Mutating a nanobody against bacterial holo-[acyl-carrier-protein] synthase

The starting design is a 124-residue nanobody that sits against bacterial holo-[acyl-carrier-protein] synthase mainly through its CDR3 loop. Every structure and outcome here is a prediction, and none rests on a binding measurement.

Target sequence: MRVGCDIIAISRIEKIHSRHGKNFLDKFLNPKEQILIKNPATLAGLWAAKEAASKALGVGICELCSFFDIEISKDEKNAPKLKYSQKITKDFNITQTSLSISHDNGFAIAIVAVV

Starting nanobody: QVQLVESGGGLVQAGGSLKVSCAASGRIDSTYFMAWFRQAPGKEREFVSGIYWSGITRYADSVKGRFTISRDNTKNTVSLQMDSLKPEDTAVYYCAALRYGFGSYRLYFMYDYWGQGTQVTVSS

Here is the predicted structure of the unmutated complex.
Amino acid sequence: MRVGCDIIAISRIEKIHSRHGKNFLDKFLNPKEQILIKNPATLAGLWAAKEAASKALGVGICELCSFFDIEISKDEKNAPKLKYSQKITKDFNITQTSLSISHDNGFAIAIVAVV
Amino acid sequence: QVQLVESGGGLVQAGGSLKVSCAASGRIDSTYFMAWFRQAPGKEREFVSGIYWSGITRYADSVKGRFTISRDNTKNTVSLQMDSLKPEDTAVYYCAALRYGFGSYRLYFMYDYWGQGTQVTVSS
Repeated sequence: MRVGCDIIAISRIEKIHSRHGKNFLDKFLNPKEQILIKNPATLAGLWAAKEAASKALGVGICELCSFFDIEISKDEKNAPKLKYSQKITKDFNITQTSLSISHDNGFAIAIVAVV
Repeated sequence: QVQLVESGGGLVQAGGSLKVSCAASGRIDSTYFMAWFRQAPGKEREFVSGIYWSGITRYADSVKGRFTISRDNTKNTVSLQMDSLKPEDTAVYYCAALRYGFGSYRLYFMYDYWGQGTQVTVSS
């Protein structure tokens, strides 16, 4: 089992988004994921989730694992879900993933477990 | 506050070498990943190379094997040795500092501090 975690200040992500707009969003979120943004906290949560997912592989965001190798969605109960690209799934022998996102006191935290 | 000052840019013929340096001052410490970005006219700043306090390095694919980054934590300097230069390497080279965590070091808008840049021109 592999685990990745990330924490980030919501205000940091909000500042970058305010400054760079859709150019920032387009660097790490596909159109379906951008629809998930409801407020600065959810945006920071999406960032933390992708960082945590890449850390769970032991590599971080790099040539081996881009932001677009990681897809965040919601299930029918509105719980966040995470899927790696087919290439990453094969390369790292991934059979199961789990994602949890939490917010408190101006921070977003995400935890990703991979089997 | 962190201040970054680049030096060492200039004109060089293709195939030649050049070293650019970055002097960091202010409250710089072990939490900073130090990086070089470059910007050609009409393009976004693109990641070239970076180095952690520990000495672990990162390189863009386009410069691997040709460029070597180093840092001196005692003098708070970061250097980029650029060998086998090509006309495509012509750009303004910027020193930048990213504090805290692993955020994507390849994305220029994540960086907290920037130098004013130094011009590198590679003639054919």

Numbering runs sequentially along each chain, not by an antibody scheme. The site is largely helical. The backbones of binder G103 and S104 hydrogen-bond to target E51, while binder L107, F109 and M110 cover a mostly nonpolar surface that includes target I16, F24, W47 and F67. Salt bridges join binder R106 to target E63 and framework residue E44 to target K27. Each round mutates the binder and compares it with the baseline, the best design so far.

Round 1 is Y108P, at a tyrosine that only grazes target H20 and N23. The variant is predicted to bind more weakly and has no reliable pose. With so little contact to lose, the likely cause is proline's restriction of the loop backbone.

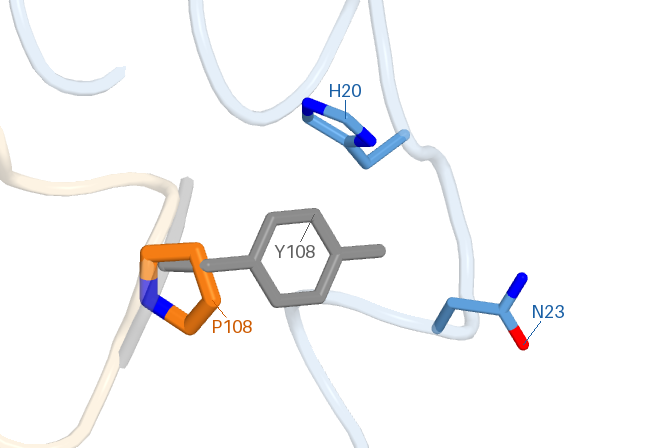
Y108P beside target H20 and N23, with the old side chain in gray, the new one in orange and target residues in blue. These views use one predicted model apiece and draw its polar contacts as dashes; a bond that most other predictions lack is treated as absent in the text.

Round 2 is F102G+G103I. F102 brushes target K55, and the G103 backbone bonds to target E51. The pair scores level with the baseline, which stays. G102 makes no steady contact, and I103 rests on target S54 without the E51 bond, so gains and losses may cancel.

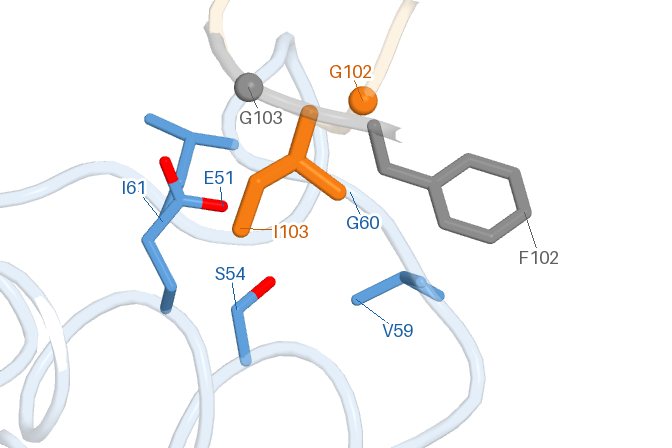
F102G+G103I near target E51, S54 and I61, with the old binder laid onto the new pose.

Round 3, L107R, replaces a leucine lying against target K27, W47 and F67. Predicted binding is far weaker, and the binder cannot be placed with confidence. Arginine probably suits this spot poorly because it brings a positive charge to aromatic rings flanked by a lysine.

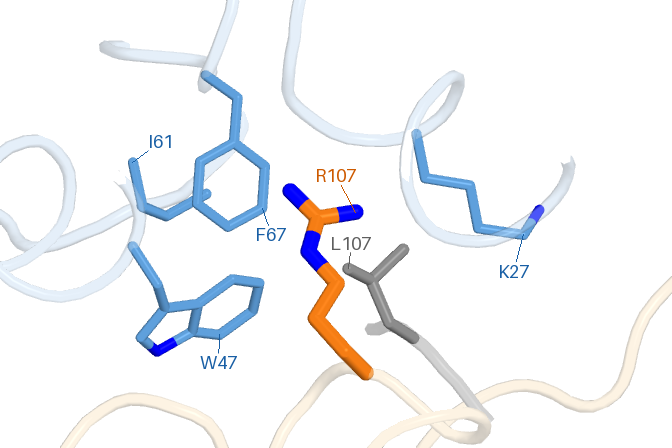
L107R with target K27, W47, I61 and F67.

Round 4 is G103Y+S104R+D112I. G103 and S104 bond to target E51, S104 also meets target I61 and F67, and D112 skims target R12. This variant scores far below the baseline. Its pose is uncertain; large side chains may crowd the loop tip, but no single mutation can be blamed.

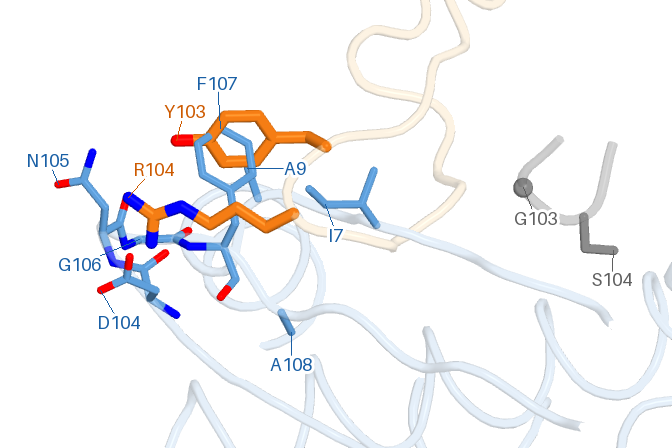
G103Y and S104R laid onto the earlier design's pose, near target I7, A9 and D104 to A108.

Round 5, L107P+Y108I, changes the leucine on target K27, W47 and F67 and the tyrosine near target H20 and N23. The pair is predicted to bind much more weakly, with no dependable placement. Proline could both bend the loop and give up leucine's reach, though the isoleucine may contribute.

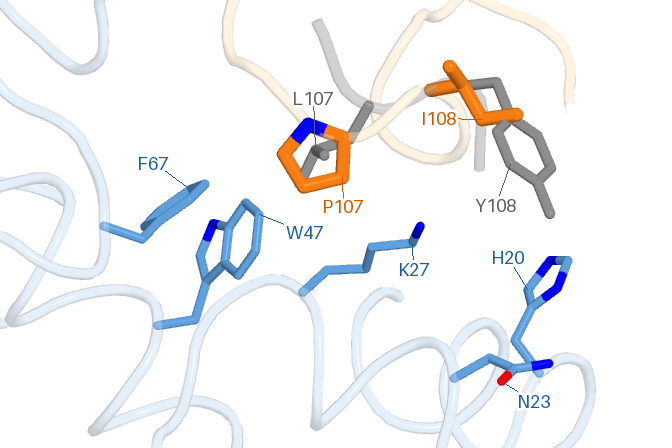
L107P+Y108I with target H20, N23, K27, W47 and F67.

Round 6 is S104V+F109H. S104 sits by target E51, I61 and F67, and F109 covers target I16, H20, F24 and K27. The result scores far below the baseline, and no clear pose emerges. A branched residue at 104 or a polar ring on the nonpolar patch could each be responsible.

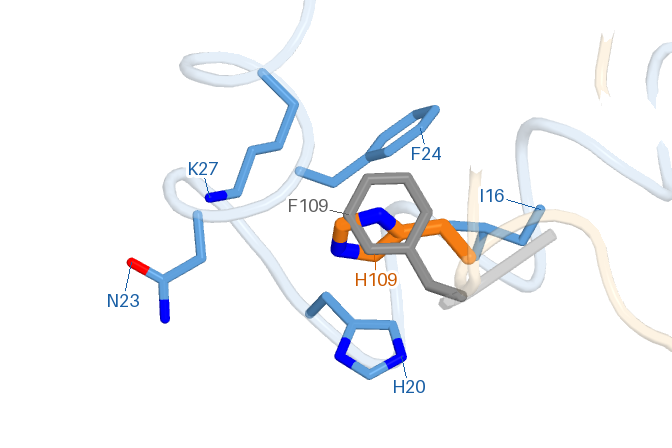
F109H with target I16, H20, F24 and K27.

Round 7, S104G+Y105F, alters the same serine and a tyrosine lightly touching target I61 and C62. Predicted binding is about unchanged, so the baseline stands. G104 only grazes target W47 and E51, F105 stays near I61, and L107 loses target F67. Neither hydroxyl appears essential.

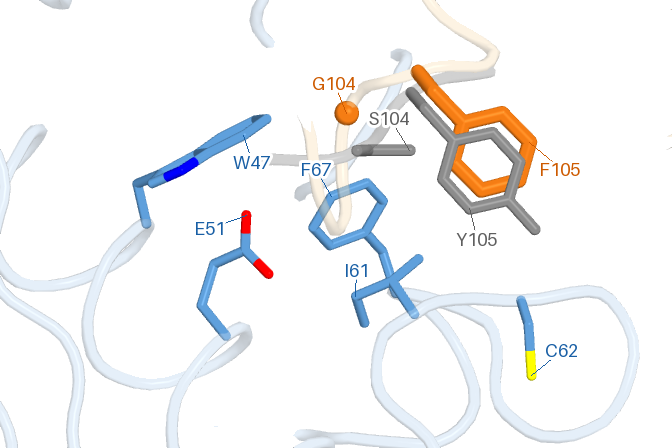
S104G+Y105F with target W47, E51, I61, C62 and F67.

Round 8 is Y100H+Y108R+F109L. Y100 has no steady contact, Y108 brushes target H20 and N23, and F109 lies on the patch around target F24. Together they are predicted to bind far more weakly. With no trustworthy pose, the contacts cannot say which mutation matters.

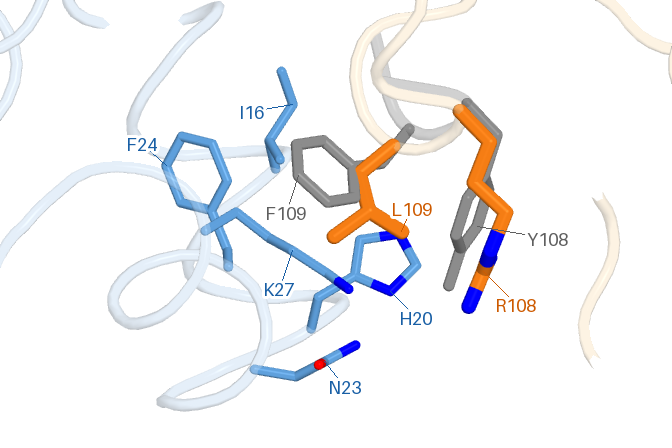
Y108R and F109L with target I16, H20, N23, F24 and K27.

Round 9, S104D+Y105W, returns to the serine bonded to target E51 and the tyrosine beside target I61 and C62. It scores below the baseline and lacks a convincing pose. Aspartate may be repelled by E51, although the bulk of tryptophan is another candidate.

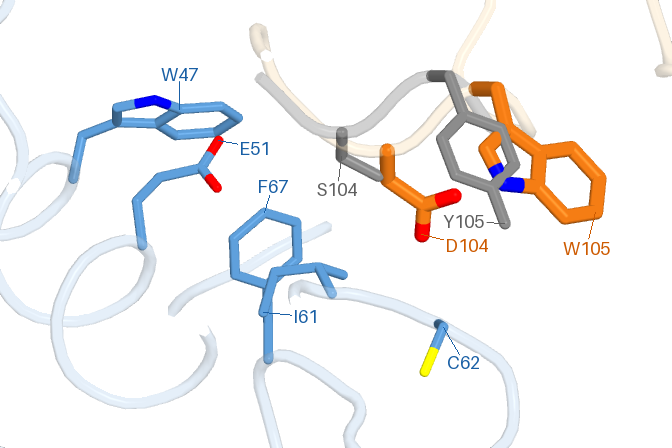
S104D+Y105W with target W47, E51, I61, C62 and F67.

Round 10 is Y59N, at a CDR2 residue with no lasting target contact. It scores about even with the baseline and is not kept. The asparagine makes no lasting contact either, consistent with a position outside the interface.

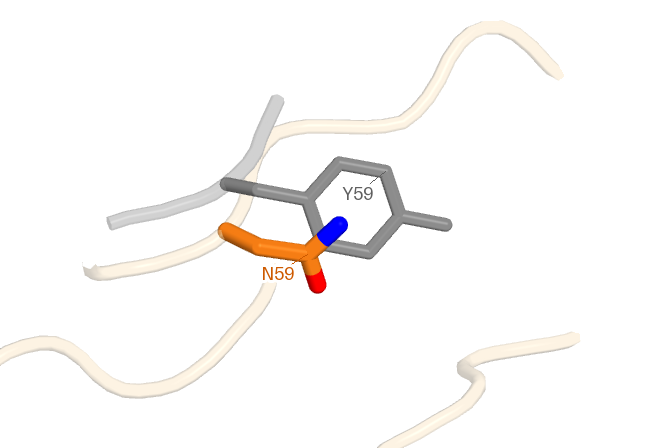
Y59N, with no target residue close enough to be drawn.

Round 11 is R106H+M110E. R106 pairs with target E63, while M110 lies on target I16 and W47 and bonds through its backbone to target R12. Binding is predicted to be much weaker, and the placement is unreliable. Losing a salt bridge and putting a carboxylate on nonpolar surface are both plausible costs.

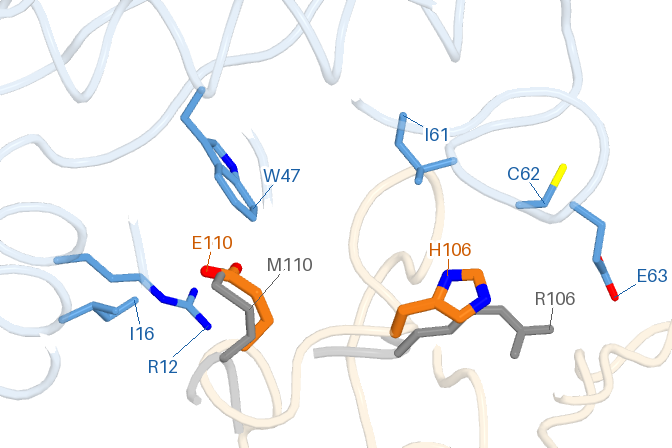
R106H+M110E with target R12, I16, W47 and E63.

Round 12, F102M+G103T, changes the phenylalanine skimming target K55 and the glycine bonded to target E51. The pair is predicted to bind more tightly and becomes the baseline. M102 reaches target I8 and W47. T103 keeps the backbone bond to E51, adds a side-chain bond to it, bonds to the backbone of target I61 and rests against target K55 and G60. S104 also gains a bond to E51. Flexible nonpolar packing and a well-placed hydroxyl may both help, but their shares are unknown.

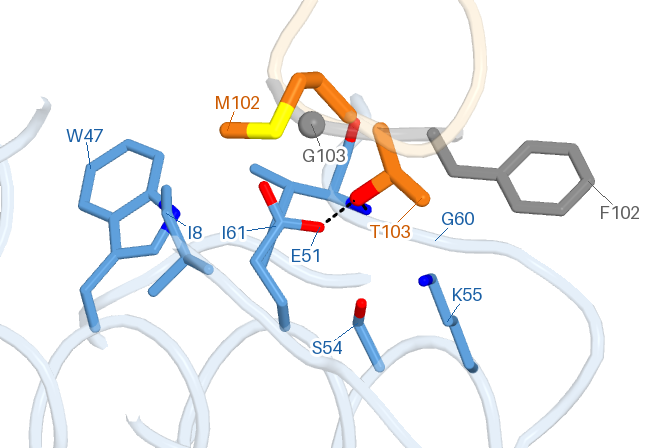
F102M+G103T among target I8, W47, E51, K55, G60 and I61, with the old binder laid onto the new pose.

Round 13 is F109L alone; the phenylalanine now contacts target I16, H20, N23, F24 and K27. The variant scores above the baseline and replaces it. L109 keeps H20, F24 and K27, binder Y108 gains a hydrogen bond to N23, and M110 reaches F24, while binder K64 loses a salt bridge to target E63. The smaller side chain may let its neighbors settle closer. This suggests that round 8 suffered from its other mutations or its different baseline.

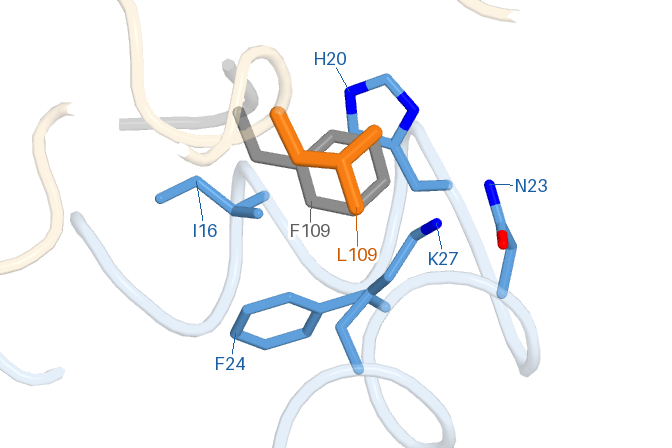
F109L with target I16, H20, N23, F24 and K27.

Round 14 is Y100N+S104A. Y100 grazes target R12, and S104 sits against target W47, I61 and F67 while bonding to E51. Predicted binding tightens, and both mutations carry forward. N100 still only grazes R12. A104 keeps the packing and bonds to E51 through its backbone. A methyl group plausibly suits this nonpolar niche, though the gain cannot be assigned to alanine alone.

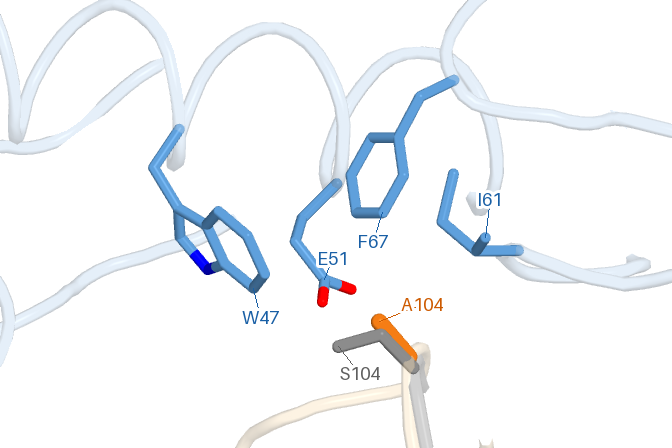
S104A with target W47, E51, I61 and F67.

Round 15 is F33Y+T57A+M110I. F33 in CDR1 and T57 in CDR2 have no steady contacts, and M110 lies on target I16, F24 and W47. This scores above the baseline and takes its place. Y33 and A57 stay off the target, and I110 keeps I16 and W47 but not F24. M102 firms up against target I8, while A104 loses its E51 bond. These contacts do not readily explain the gain.

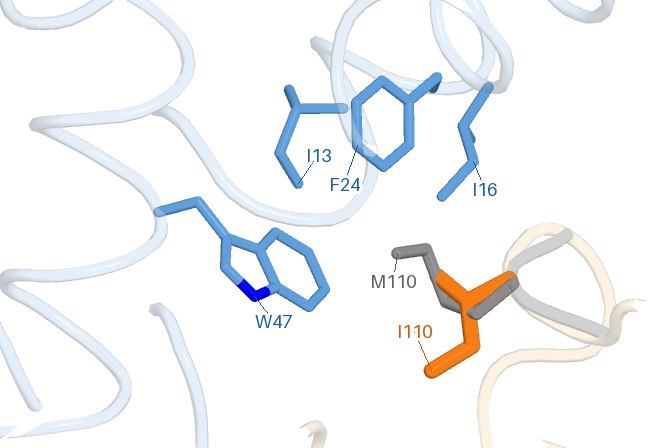
M110I with target I13, I16, F24 and W47.

Round 16 is G101W+Y108N. G101 lightly touches target D6, I8 and R12, and Y108 brushes target N23. The pair is predicted to bind far more weakly, with no settled pose. Tryptophan may not fit where glycine does, or the loop may depend on Y108 for its shape.

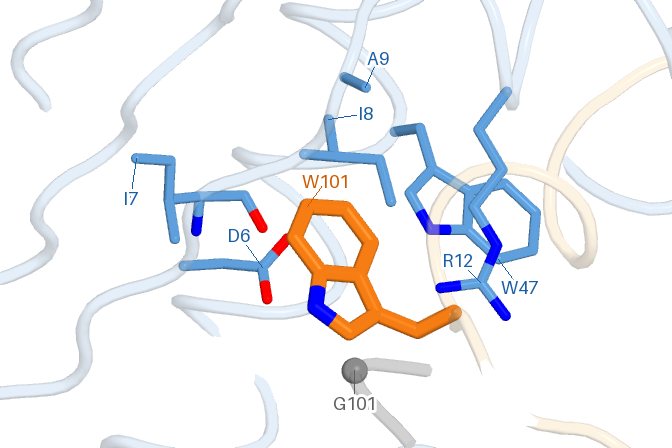
G101W laid onto the earlier design's pose, near target D6, I8, R12 and W47.

Round 17 is M102Y+L109H. M102 contacts target I8, R12 and W47, and L109 contacts target H20, N23, F24 and K27. The variant scores below the baseline. Both new residues keep those partners, Y102 adding a hydrogen bond to R12 and H109 one to N23. Binder E44, L107 and Y108 also gain contacts, while N100 loses a backbone bond to R12. The new bonds may not repay the cost of burying polar groups.

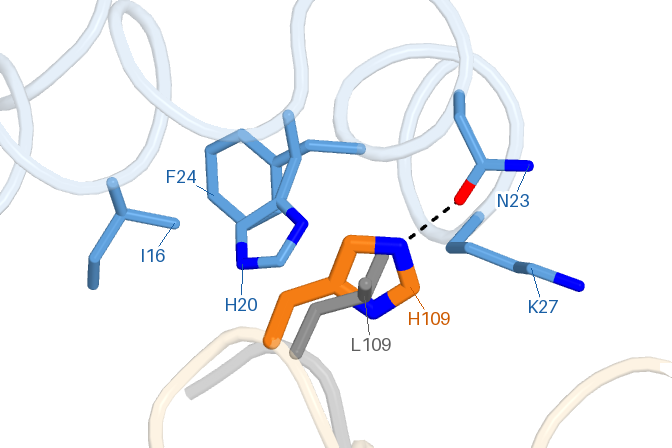
L109H with target I16, H20, N23, F24 and K27.

Round 18 is A104Y+L107Q+Y108L. A104 sits against target W47, I61 and F67, L107 against K27 and W47, and Y108 near N23. Predicted binding is much weaker. Y104 and Q107 both lose W47, and L108 has no steady contact. Binder E44 loses its salt bridge, and T103 leaves target K55 and G60. Bulk at 104 and polarity at 107 may together unseat the loop.

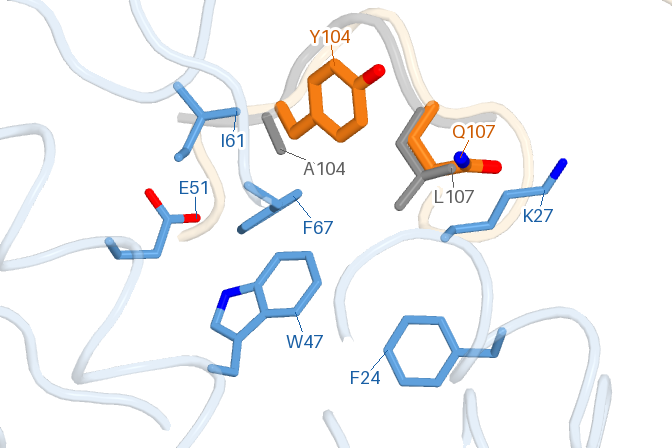
A104Y and L107Q with target K27, W47, E51, I61 and F67.

Round 19, R106Y+L109H, changes the arginine paired with target E63 and the leucine on target H20, N23, F24 and K27. It is predicted to bind more weakly. Y106 trades the salt bridge for contact with target I61, and H109 again bonds to N23. Binder L107 gains target F67 and Y108 gains H20, but T103 loses K55. The missing charge and the polar histidine are both possible causes.

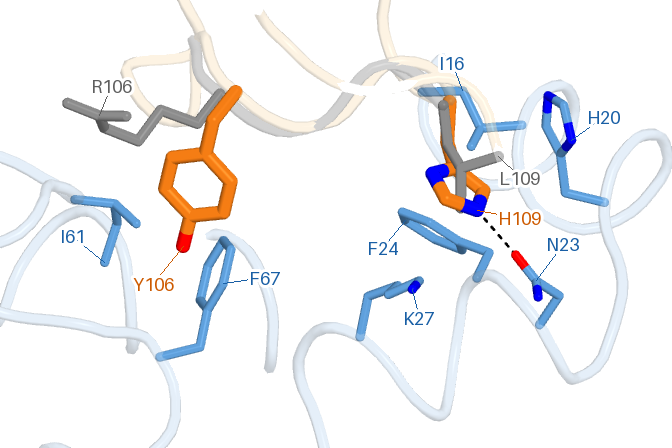
R106Y+L109H with target H20, N23, F24, K27, I61 and F67.

The best design is the baseline from round 15, carrying F33Y+T57A+Y100N+F102M+G103T+S104A+F109L+M110I. It is predicted to bind far more tightly than the start, and its modelled interface is confident.

Final nanobody: QVQLVESGGGLVQAGGSLKVSCAASGRIDSTYYMAWFRQAPGKEREFVSGIYWSGIARYADSVKGRFTISRDNTKNTVSLQMDSLKPEDTAVYYCAALRNGMTAYRLYLIYDYWGQGTQVTVSS

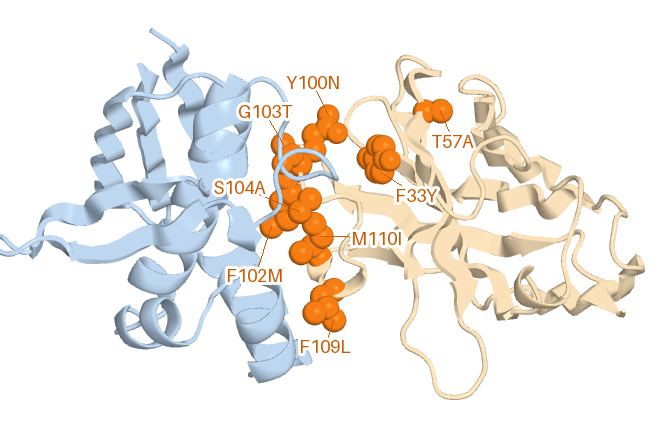
The final complex, with the target in pale blue, the binder in pale orange and the side chains that differ from the start as orange spheres.

For this target, the predictions favor a CDR3 that surrounds target W47 with modest nonpolar side chains: methionine at binder 102, alanine at 104, leucine at 107 and isoleucine at 110. Leucine at 109 extends this surface toward target H20 and F24, and is the only gain traced to a single mutation. At 103 they favor threonine, which bonds to target E51 and the I61 backbone. Around this core, binder E44, R106 and D112 offer opposite charges to target K27, E63 and R12, and the backbones of binder R99 and N100 also bond to R12.

The predictions disfavor arginine at binder 107 and proline at 108, each tested alone. Evidence from combined mutations also argues against bulk at 101 or 104, charge at 104 or 110, histidine at 109, and giving up L107 or R106. Y108 touches little, yet every variant replacing it scores lower, so it is best kept. Extra hydrogen bonds are no guarantee of tighter predicted binding, especially where they replace nonpolar side chains.